The starting design is an 84-residue minibinder that lays its second and third helices against a pyridoxamine 5'-phosphate oxidase N-terminal domain-containing protein from Piscirickettsiaceae.

Target sequence: MKPAVDQIADDFHTYIASFQSAILATVNQSATPDASYAPILQQNGHFYIFISELAQHTENLMTTPTASLLFIEPEEDAGNLFARKRATIQVVARPIARTDADWPGLLDAMQAQLGEMISILRNLADFHLFELTPIKANFVKGFAQAYELEGDRLTAVQHRQGAGHRRVEDD

Starting design: SSSDEEIEEILAKLVDELMEALEELVERKYKNGEISKKKKKKVERVLREIQELLEEAVESNSENAITTLIGIVMVLIMLIQIIL

Predicted structure:
């Protein structure tokens, strides 16, 4: 029996909540991709990163404020490398200025979750806070268990059936 | 105590050495064309900010001076990794 839609959404949110960092895919204005990593704060359905102006992903998000987040199980935990448990989330980035009323509380939350290094970094003007707002997500629990999530707080679930794979012998 | 003062002096010297290492790394990467002039200037700005934090930590004589110096060391190592 297929899992209920509500259970898939719960499984997805439980899965991404287990991470303190994400892999980032960002692009510059010439569509050159960059793969990187950042520690994250997850709060009220949004993601927050605090990243150095010296890093390429910061330059990318300042000019092209779209990204994909990847949450993926380690290779050593995978029973099947072709179907590793994972979630991808399309996001839109917005810089949060140090003068924004929410800035201090978000940095306090990041410090509590991610550690005391934040207390040093928050004093460096070259570190930037970004809010990452989810647009849609893909969730793979295992082989043939792929779902899309959309809508407010990513709660509208569809099973991804018929992924469009062509079998060599079927031609 | 005198042991705390010795630890602070050791950490402050390590900070200075890491700042010099970062400066040398950035200069080398710039001369090799691996980083832009704009990125080199951003590193120089960050180093000035770190120098200010170092001076505040040393001058304050606060109970947290050692913790702050350790944090600065960790930040400098992270910045070196970003540039590498």
């Amino acid at each position: 029996m297929k899992p209920a839609v509500d259970q898939i959404a719960d499984d997805f949110h439980t899965y991404i909540a287990s991470f303190q960092s994400a892999i980032l895919a960002t692009v510059n204005q010439s569509a050159t991709p960059d793969a990187s990593y950042a520690p994250i704060l997850q709060q009220n359905g949004h993601f927050y990163i605090f990243i150095s102006e010296l890093a390429q992903h910061t330059e990318n998000l300042m000019t092209t404020p779209t990204a994909s987040l990847l949450f993926i199980e380690p290779e050593e935990d995978a029973g099947n490398l072709f179907a590793r448990k994972r979630a991808t989330i399309q996001v839109v980035a917005r810089p949060i200025a140090r003068t924004d009323a929410d800035w201090p509380g978000l940095l306090d939350a990041m410090q509590a979750q991610l550690g005391e290094m934040i207390s040093i970094l928050r004093n460096l003007a070259d570190f930037h806070l970004f809010e990452l707002t989810p647009i849609k997500a893909n969730f793979v629990k295992g082989f043939a268990q792929a779902y899309e999530l959309e809508g407010d707080r990513l709660t509208a679930v569809q099973h991804r059936q018929g992924a469009g794979h062509r079998r060599v012998e079927d031609d | 105590s005198s042991s705390d003062e010795e630890i602070e002096e050791i950490l402050a010297k390590l900070v200075d050495e890491l700042m010099e290492a970062l400066e040398e790394l950035v200069e080398r990467k710039y001369k090799n064309g691996e980083i832009s002039k704009k990125k080199k200037k951003k590193v120089e700005r960050v180093l000035r900010e770190i120098q200010e934090l170092l001076e505040e930590a040393v001058e304050s004589n606060s109970e947290n001076a050692i913790t702050t110096l350790i944090g600065i060391v960790m930040v400098l190592i992270m910045l070196i990794q970003i540039i590498l």

On the binder's helix 2, Lys39, Lys42 and Val43 gather around target Leu54, Lys42 and Arg45 form salt bridges, and Glu49 hydrogen-bonds to the backbone of target Ala125. Helix 3 offers a nonpolar face, with Met74, Val75, Met78 and Leu79 covering a patch formed by target Met117, Ile120, Leu121 and Phe127.

All structures and effects described here come from computation, and none from experiment. Each round makes replacements in the best binder so far, called the reference, which at first is the starting design.

## Round 1: Positions 53 and 82

What happens with Leu53Val and Ile82Val?

Prediction: A large loss. In the reference, Leu53 rests against target Asn123, and Ile82 against target Leu54 and Ala55. Valine is shorter than either and may loosen both contacts, but the variant has no reliable modelled position in which to check this.

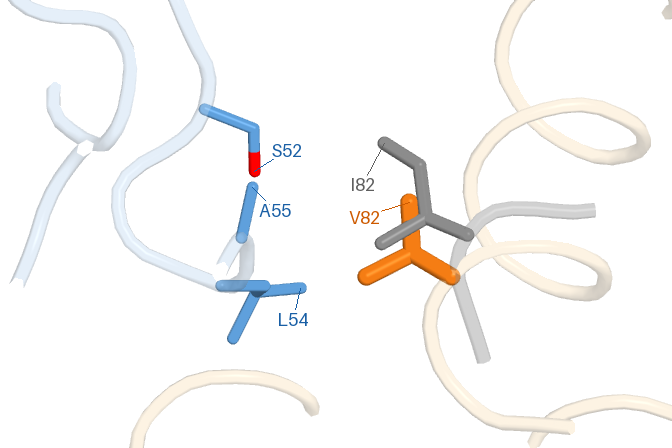
Binder Ile82Val is shown with the old side chain in gray, the new one in orange, and target Ser52, Leu54 and Ala55 in blue. Only one of the repeated predictions is pictured each time, with dashes for its possible hydrogen bonds; a bond that most other predictions lack is treated as absent in the text.

## Round 2: Positions 39, 79 and 82

How does the binder fare with Lys39His, Leu79Met and Ile82Val?

Prediction: It is expected to bind more weakly. Lys39 originally hydrogen-bonds to the backbone of target Leu54, Leu79 meets target Phe127, and Ile82 also touches Leu54. The new complex is too uncertain to show which contact suffers.

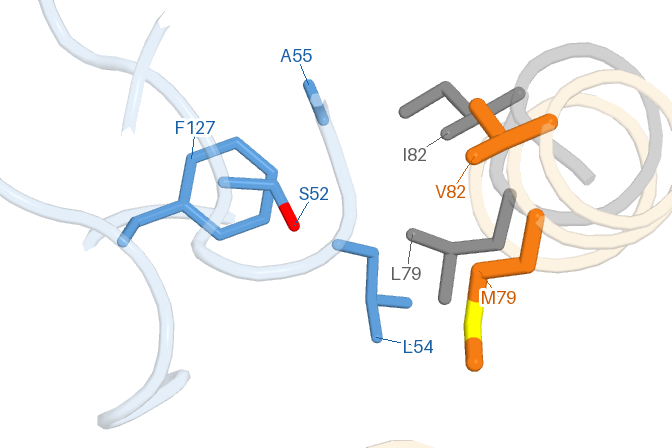
Binder Ile82Val and Leu79Met appear with target Ser52, Leu54, Ala55 and Phe127.

## Round 3: Positions 43 and 78

Do Val43Ser and Met78Phe make a difference?

Prediction: Essentially no change, so the reference stays. Serine gives up most of valine's contact with target Leu54, while phenylalanine meets target Met117 and Phe127 as methionine does. This nonpolar patch seems to have room for an aromatic ring.

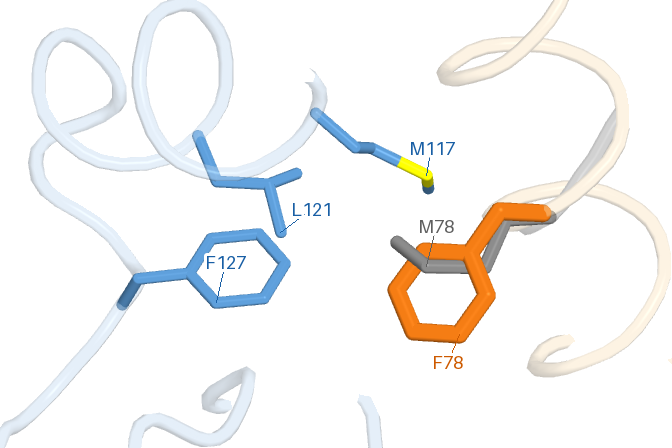
Binder Met78Phe is shown with target Met117, Leu121 and Phe127.

## Round 4: Positions 46 and 49

What follows from Val46Ala and Glu49Gln?

Prediction: The pair is computed to be about neutral and is not kept. Alanine only grazes target Asp126, where valine makes steady contact. Glutamine preserves the hydrogen bond to target Ala125 and removes a negative charge near Asp126, but packs less against Ala125. Binder Thr67 and Ile72 gain contacts with target Glu116 and Ile120, respectively, so small effects may cancel.

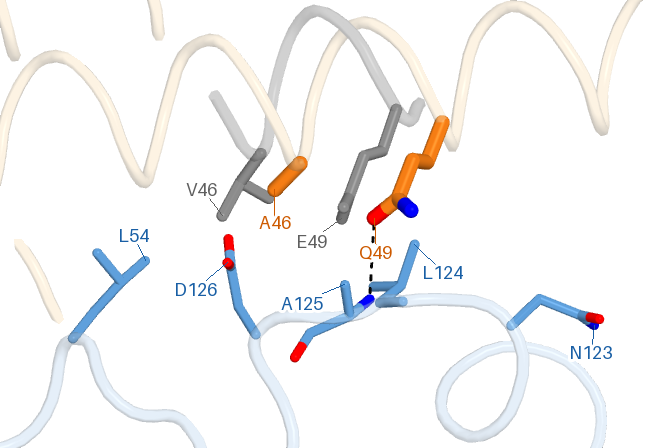
Binder Glu49Gln and Val46Ala are drawn with target Leu124, Ala125 and Asp126.

## Round 5: Positions 42 and 53

What is the effect of Lys42Met with Leu53Asn?

Prediction: The variant is computed to bind much more weakly. Methionine cannot form lysine's salt bridge to target Glu53, and asparagine, a poorer helix former, replaces the leucine lying against target Asn123. With no dependable model of the complex, either could be responsible.

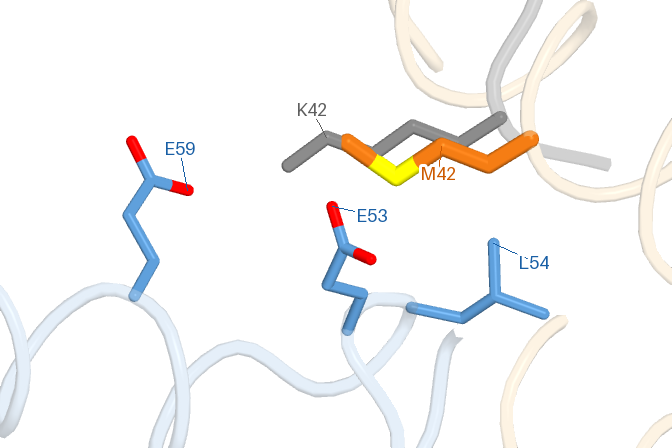
Binder Lys42Met appears with target Glu53, Leu54 and Glu59.

## Round 6: Positions 39, 71 and 82

How do Lys39Leu, Gly71Met and Ile82His work together?

Prediction: They are computed to be unfavorable. Two side chains that touch target Leu54 change, and a long methionine appears where glycine just brushes target Ile120. Polar histidine may suit Leu54 poorly, or methionine may crowd the interface, but the binder's placement is too uncertain to tell.

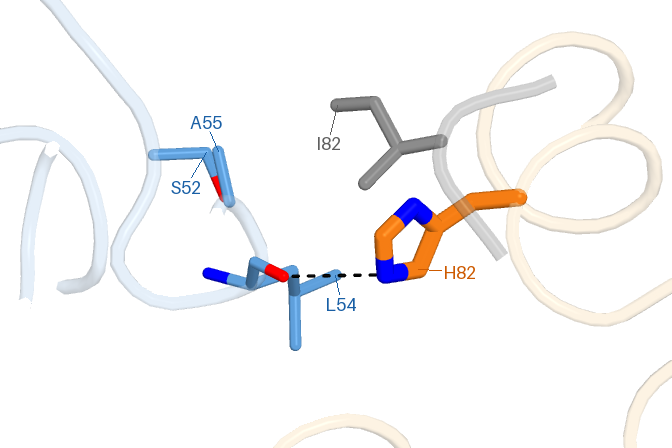
Binder Ile82His is shown with target Ser52, Leu54 and Ala55.

## Round 7: Positions 39, 46 and 53

What comes of Lys39Pro, Val46Thr and Leu53Phe?

Prediction: A loss. The original residues touch target Leu54, Asp126 and Asn123, respectively, and no clear arrangement emerges for their successors. Proline lacks the backbone amide hydrogen that helices rely on, so a disturbed helix 2 is one possible cause.

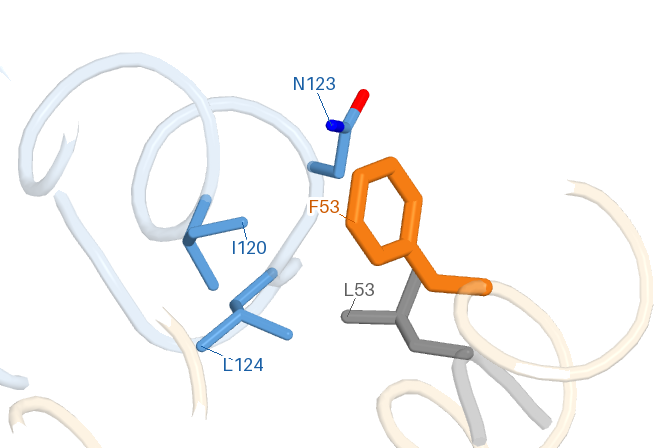
Binder Leu53Phe is drawn with target Ile120, Asn123 and Leu124.

## Round 8: Positions 45, 72 and 78

Where do Arg45Asn, Ile72His and Met78Gln lead?

Prediction: To a large computed loss. Arg45's salt bridges to target Glu53 and Asp126 are no longer possible. Polar groups also replace Ile72, near target Ile120, and Met78, against target Met117 and Phe127. Burying them could be costly, though the variant cannot be placed reliably.

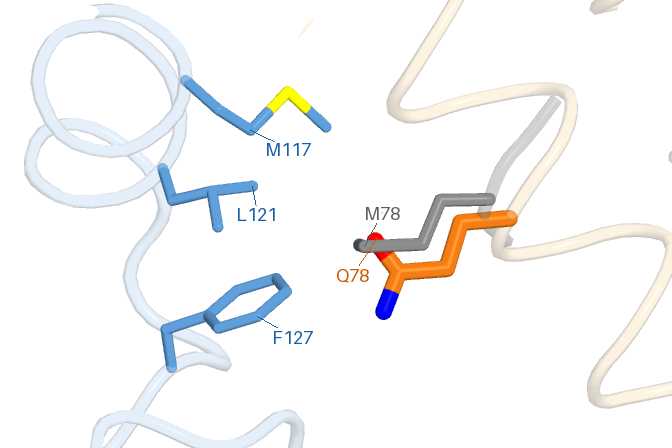
Binder Met78Gln appears with target Met117, Leu121 and Phe127.

## Round 9: Positions 43, 68 and 71

What do Val43Leu, Thr68Asp and Gly71Pro do?

Prediction: The binder is expected to bind more weakly. In the reference, Val43 touches target Leu54, while Thr68 and Gly71 skim target Ile120. The new contacts are unresolved, but a charge beside that nonpolar residue and a proline within helix 3 are both plausible liabilities.

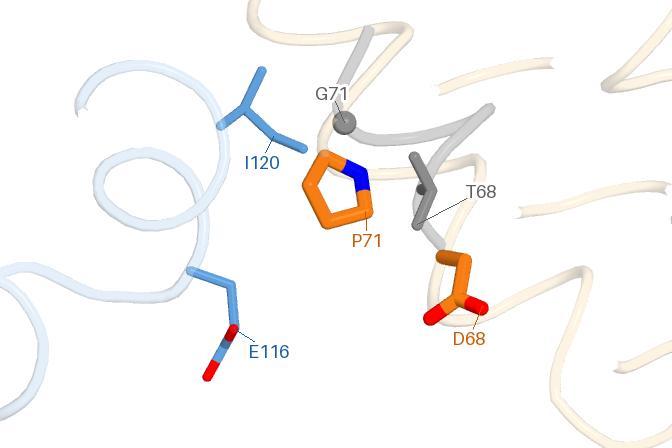
Binder Gly71Pro and Thr68Asp are shown with target Glu116 and Ile120.

## Round 10: Positions 42, 43 and 64

How does the design respond to Lys42Val, Val43Ala and Asn64Arg?

Prediction: With a computed gain, and all three enter the reference. Val42 loses the salt bridge to target Glu53, yet still touches Glu53 and Leu54 and now reaches Asp126. Ala43 draws back from target Leu54, while binder Ile83 comes into contact with it. Position 64 has no lasting target contact before or after. The smaller side chains may let the helices settle differently around Leu54.

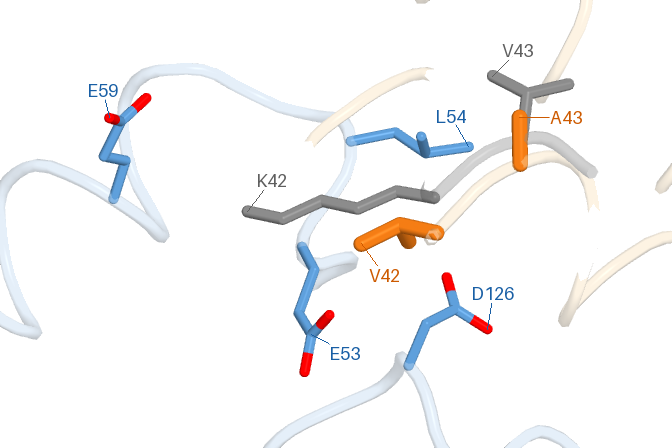
Binder Lys42Val and Val43Ala are drawn with target Glu53, Leu54, Glu59 and Asp126.

## Round 11: Positions 53, 68 and 74

What results from Leu53Gln, Thr68Leu and Met74Gly?

Prediction: The set is computed to be unfavorable. Gln53 trades contact with target Asn123 for packing and a backbone hydrogen bond at target Ile120, and binder Glu49 loses its packing against target Ala125. Positions 68 and 74 stay marginal to the interface. These mixed changes do not clearly explain the loss.

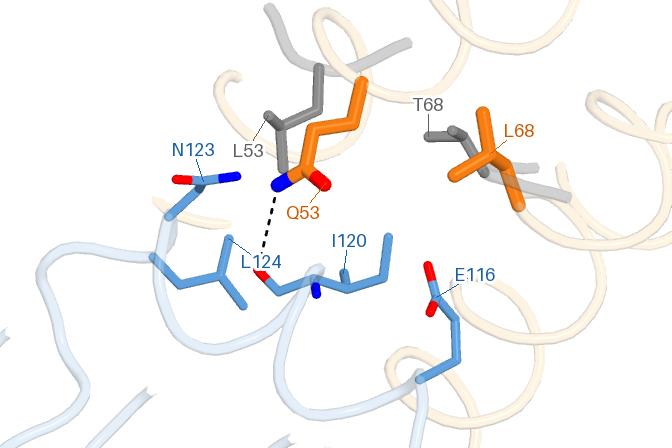
Binder Leu53Gln and Thr68Leu appear with target Glu116, Ile120, Asn123 and Leu124.

## Round 12: Positions 49 and 74

What happens when Glu49Tyr and Met74Phe introduce aromatic rings?

Prediction: A loss. Phe74 makes fuller contact with target Met117, and binder Lys39 picks up target Leu54. Tyr49 lies against target Asn123 and Leu124 but lacks the hydrogen bond to Ala125, and binder Leu53 loses its hold on Asn123. The missing interactions may outweigh the added packing.

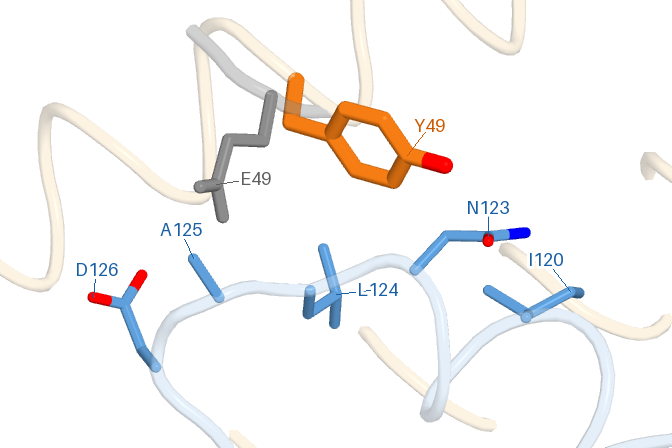
Binder Glu49Tyr is shown with target Asn123, Leu124, Ala125 and Asp126.

## Round 13: Positions 46 and 71

What about two alanines, Val46Ala and Gly71Ala?

Prediction: The design is computed to bind much more tightly and becomes the reference. Ala71 sets its methyl group against target Glu116 and Ile120, where glycine hardly reached Ile120. Ala46 withdraws from target Asp126. Binder Lys39, Arg45 and Ile50 gain contacts with target Leu54, Ala125 and Leu124, respectively, while Glu49 packs less against Ala125.

Val46Ala was part of a neutral pair in round 4, which hints that Ala71 matters, perhaps by filling a gap and steadying its helix. The reference and the partner replacement both differ, however, so the gain belongs to the pair.

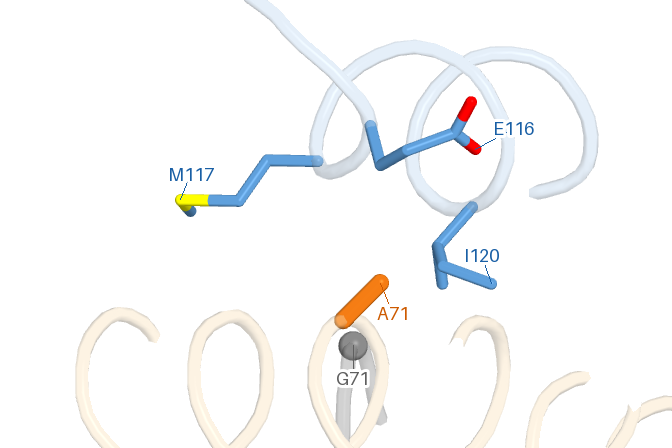
Binder Gly71Ala is drawn with target Glu116, Met117 and Ile120.

## Round 14: Positions 50 and 53

How do Ile50Thr and Leu53Ile compare with the reference?

Prediction: They are computed to be unfavorable. Ile53 keeps leucine's contacts with target Ile120 and Asn123, but the smaller, more polar Thr50 nearly loses target Leu124. That lost nonpolar packing is a likely contributor.

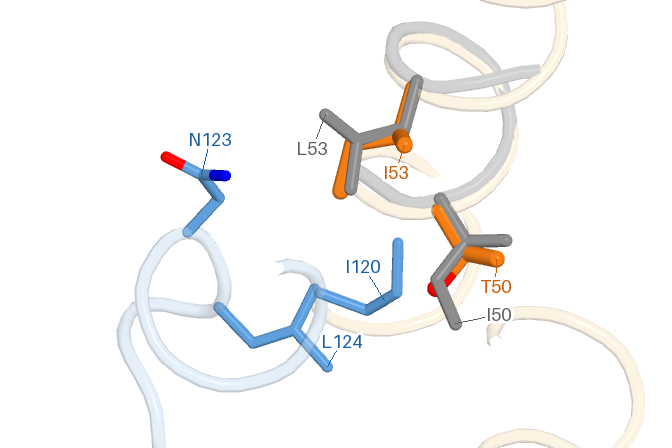
Binder Leu53Ile and Ile50Thr appear with target Ile120, Asn123 and Leu124.

## Round 15: Positions 67, 74 and 78

What is the outcome of Thr67Ile, Met74Gly and Met78Leu?

Prediction: A gain, and all three are carried forward. Ile67 touches target Glu116 as threonine did, and Gly74 gives up most contact with target Met117. Leu78 keeps target Met117 and Leu121 but loses Phe127, while binder Ala43 now meets target Leu54. The contacts alone do not explain the improvement. Met74Gly also appeared in the unfavorable round 11, a reminder that one replacement cannot be judged by the fate of its group.

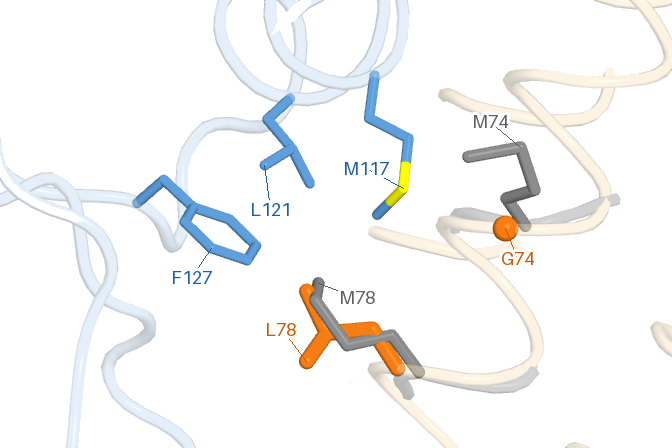
Binder Met78Leu and Met74Gly are shown with target Met117, Leu121 and Phe127.

## Round 16: Positions 49 and 83

What do Glu49Ala and Ile83Lys bring?

Prediction: The variant is expected to bind far more weakly. Alanine removes most of a side chain at the position that touches target Leu124 and hydrogen-bonds to Ala125. Lysine puts a charge where isoleucine meets target Leu54. Either could hurt, and there is no trustworthy structure to separate them.

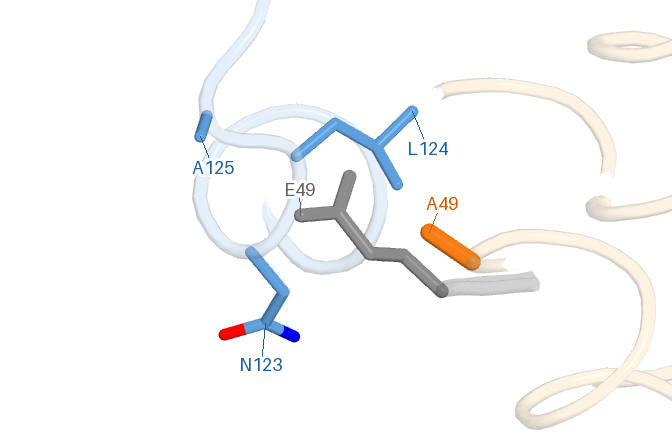
Binder Glu49Ala is drawn with target Asn123, Leu124 and Ala125.

## Round 17: Positions 53 and 62

Do Leu53Gln and Ser62Asn shift the balance?

Prediction: Binding is computed to be about the same, and the reference stands. Gln53 keeps leucine's contacts and adds hydrogen bonds to target Asn123 and the backbone of target Ile120. Position 62 makes no steady contact either way. The new bonds may only repay the cost of taking glutamine out of water.

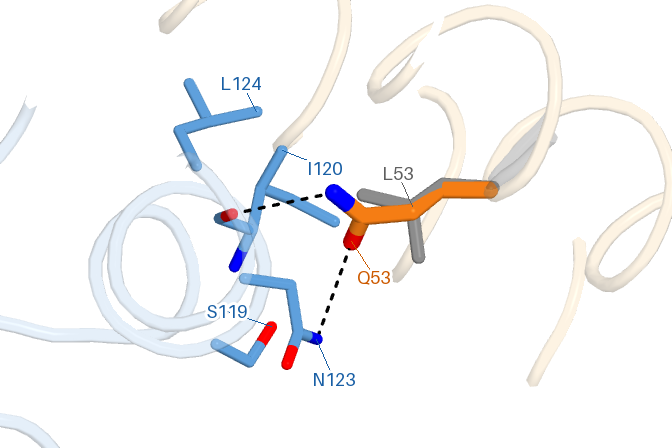
Binder Leu53Gln appears with target Ser119, Ile120, Asn123 and Leu124.

## Round 18: Positions 49 and 75

How does the binder fare with Glu49Asp and Val75Pro?

Prediction: A large loss. Aspartate keeps the charge near target Asp126 but may be too short to reach the backbone of Ala125. Proline may distort helix 3 just where valine meets target Met117, Ile120 and Leu121. The modelled complex is too doubtful to confirm either idea.

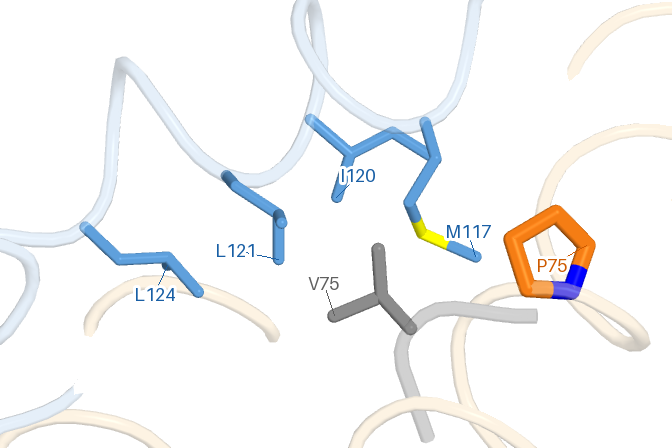
Binder Val75Pro is shown with target Met117, Ile120, Leu121 and Leu124.

## What the target wants

The best design combines the replacements of rounds 10, 13 and 15. It has a confidently modelled interface and is predicted to bind much more tightly than the starting design.

Final design: SSSDEEIEEILAKLVDELMEALEELVERKYKNGEISKKKKKVAERALREIQELLEEAVESNSERAIITLIAIVGVLILLIQIIL

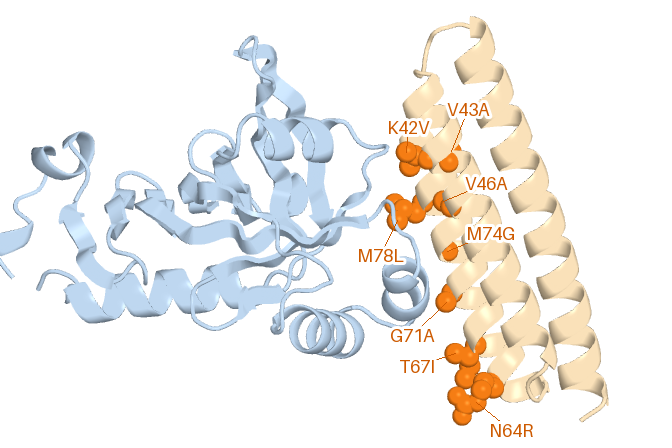
The whole final complex shows the target in pale blue and the binder in pale orange, with side chains that differ from the start as orange spheres.

The predictions favor a nonpolar face on binder helix 3, with Ile67, Ala71, Ile72, Val75, Leu78 and Leu79 covering target Glu116, Met117, Ile120, Leu121 and Phe127. Around target Leu54, they favor compact Val42 and Ala43 beside the larger Ile82 and Ile83, with binder Lys39 adding a salt bridge to target Glu59.

Further along helix 2, the favored design has a small Ala46 and a nonpolar Ile50 against target Leu124. Binder position 49 appears to need a side chain that can hydrogen-bond to the backbone of target Ala125, as glutamate and glutamine do. At binder position 53, leucine fits against target Ile120 and Asn123, and glutamine can be tolerated.

Because the replacements come in groups, the cautions are inferences. The predictions disfavor prolines in the binding helices, polar or charged residues at binder positions 50, 78, 82 and 83, a shorter side chain at 82, and loss of the hydrogen bond at 49.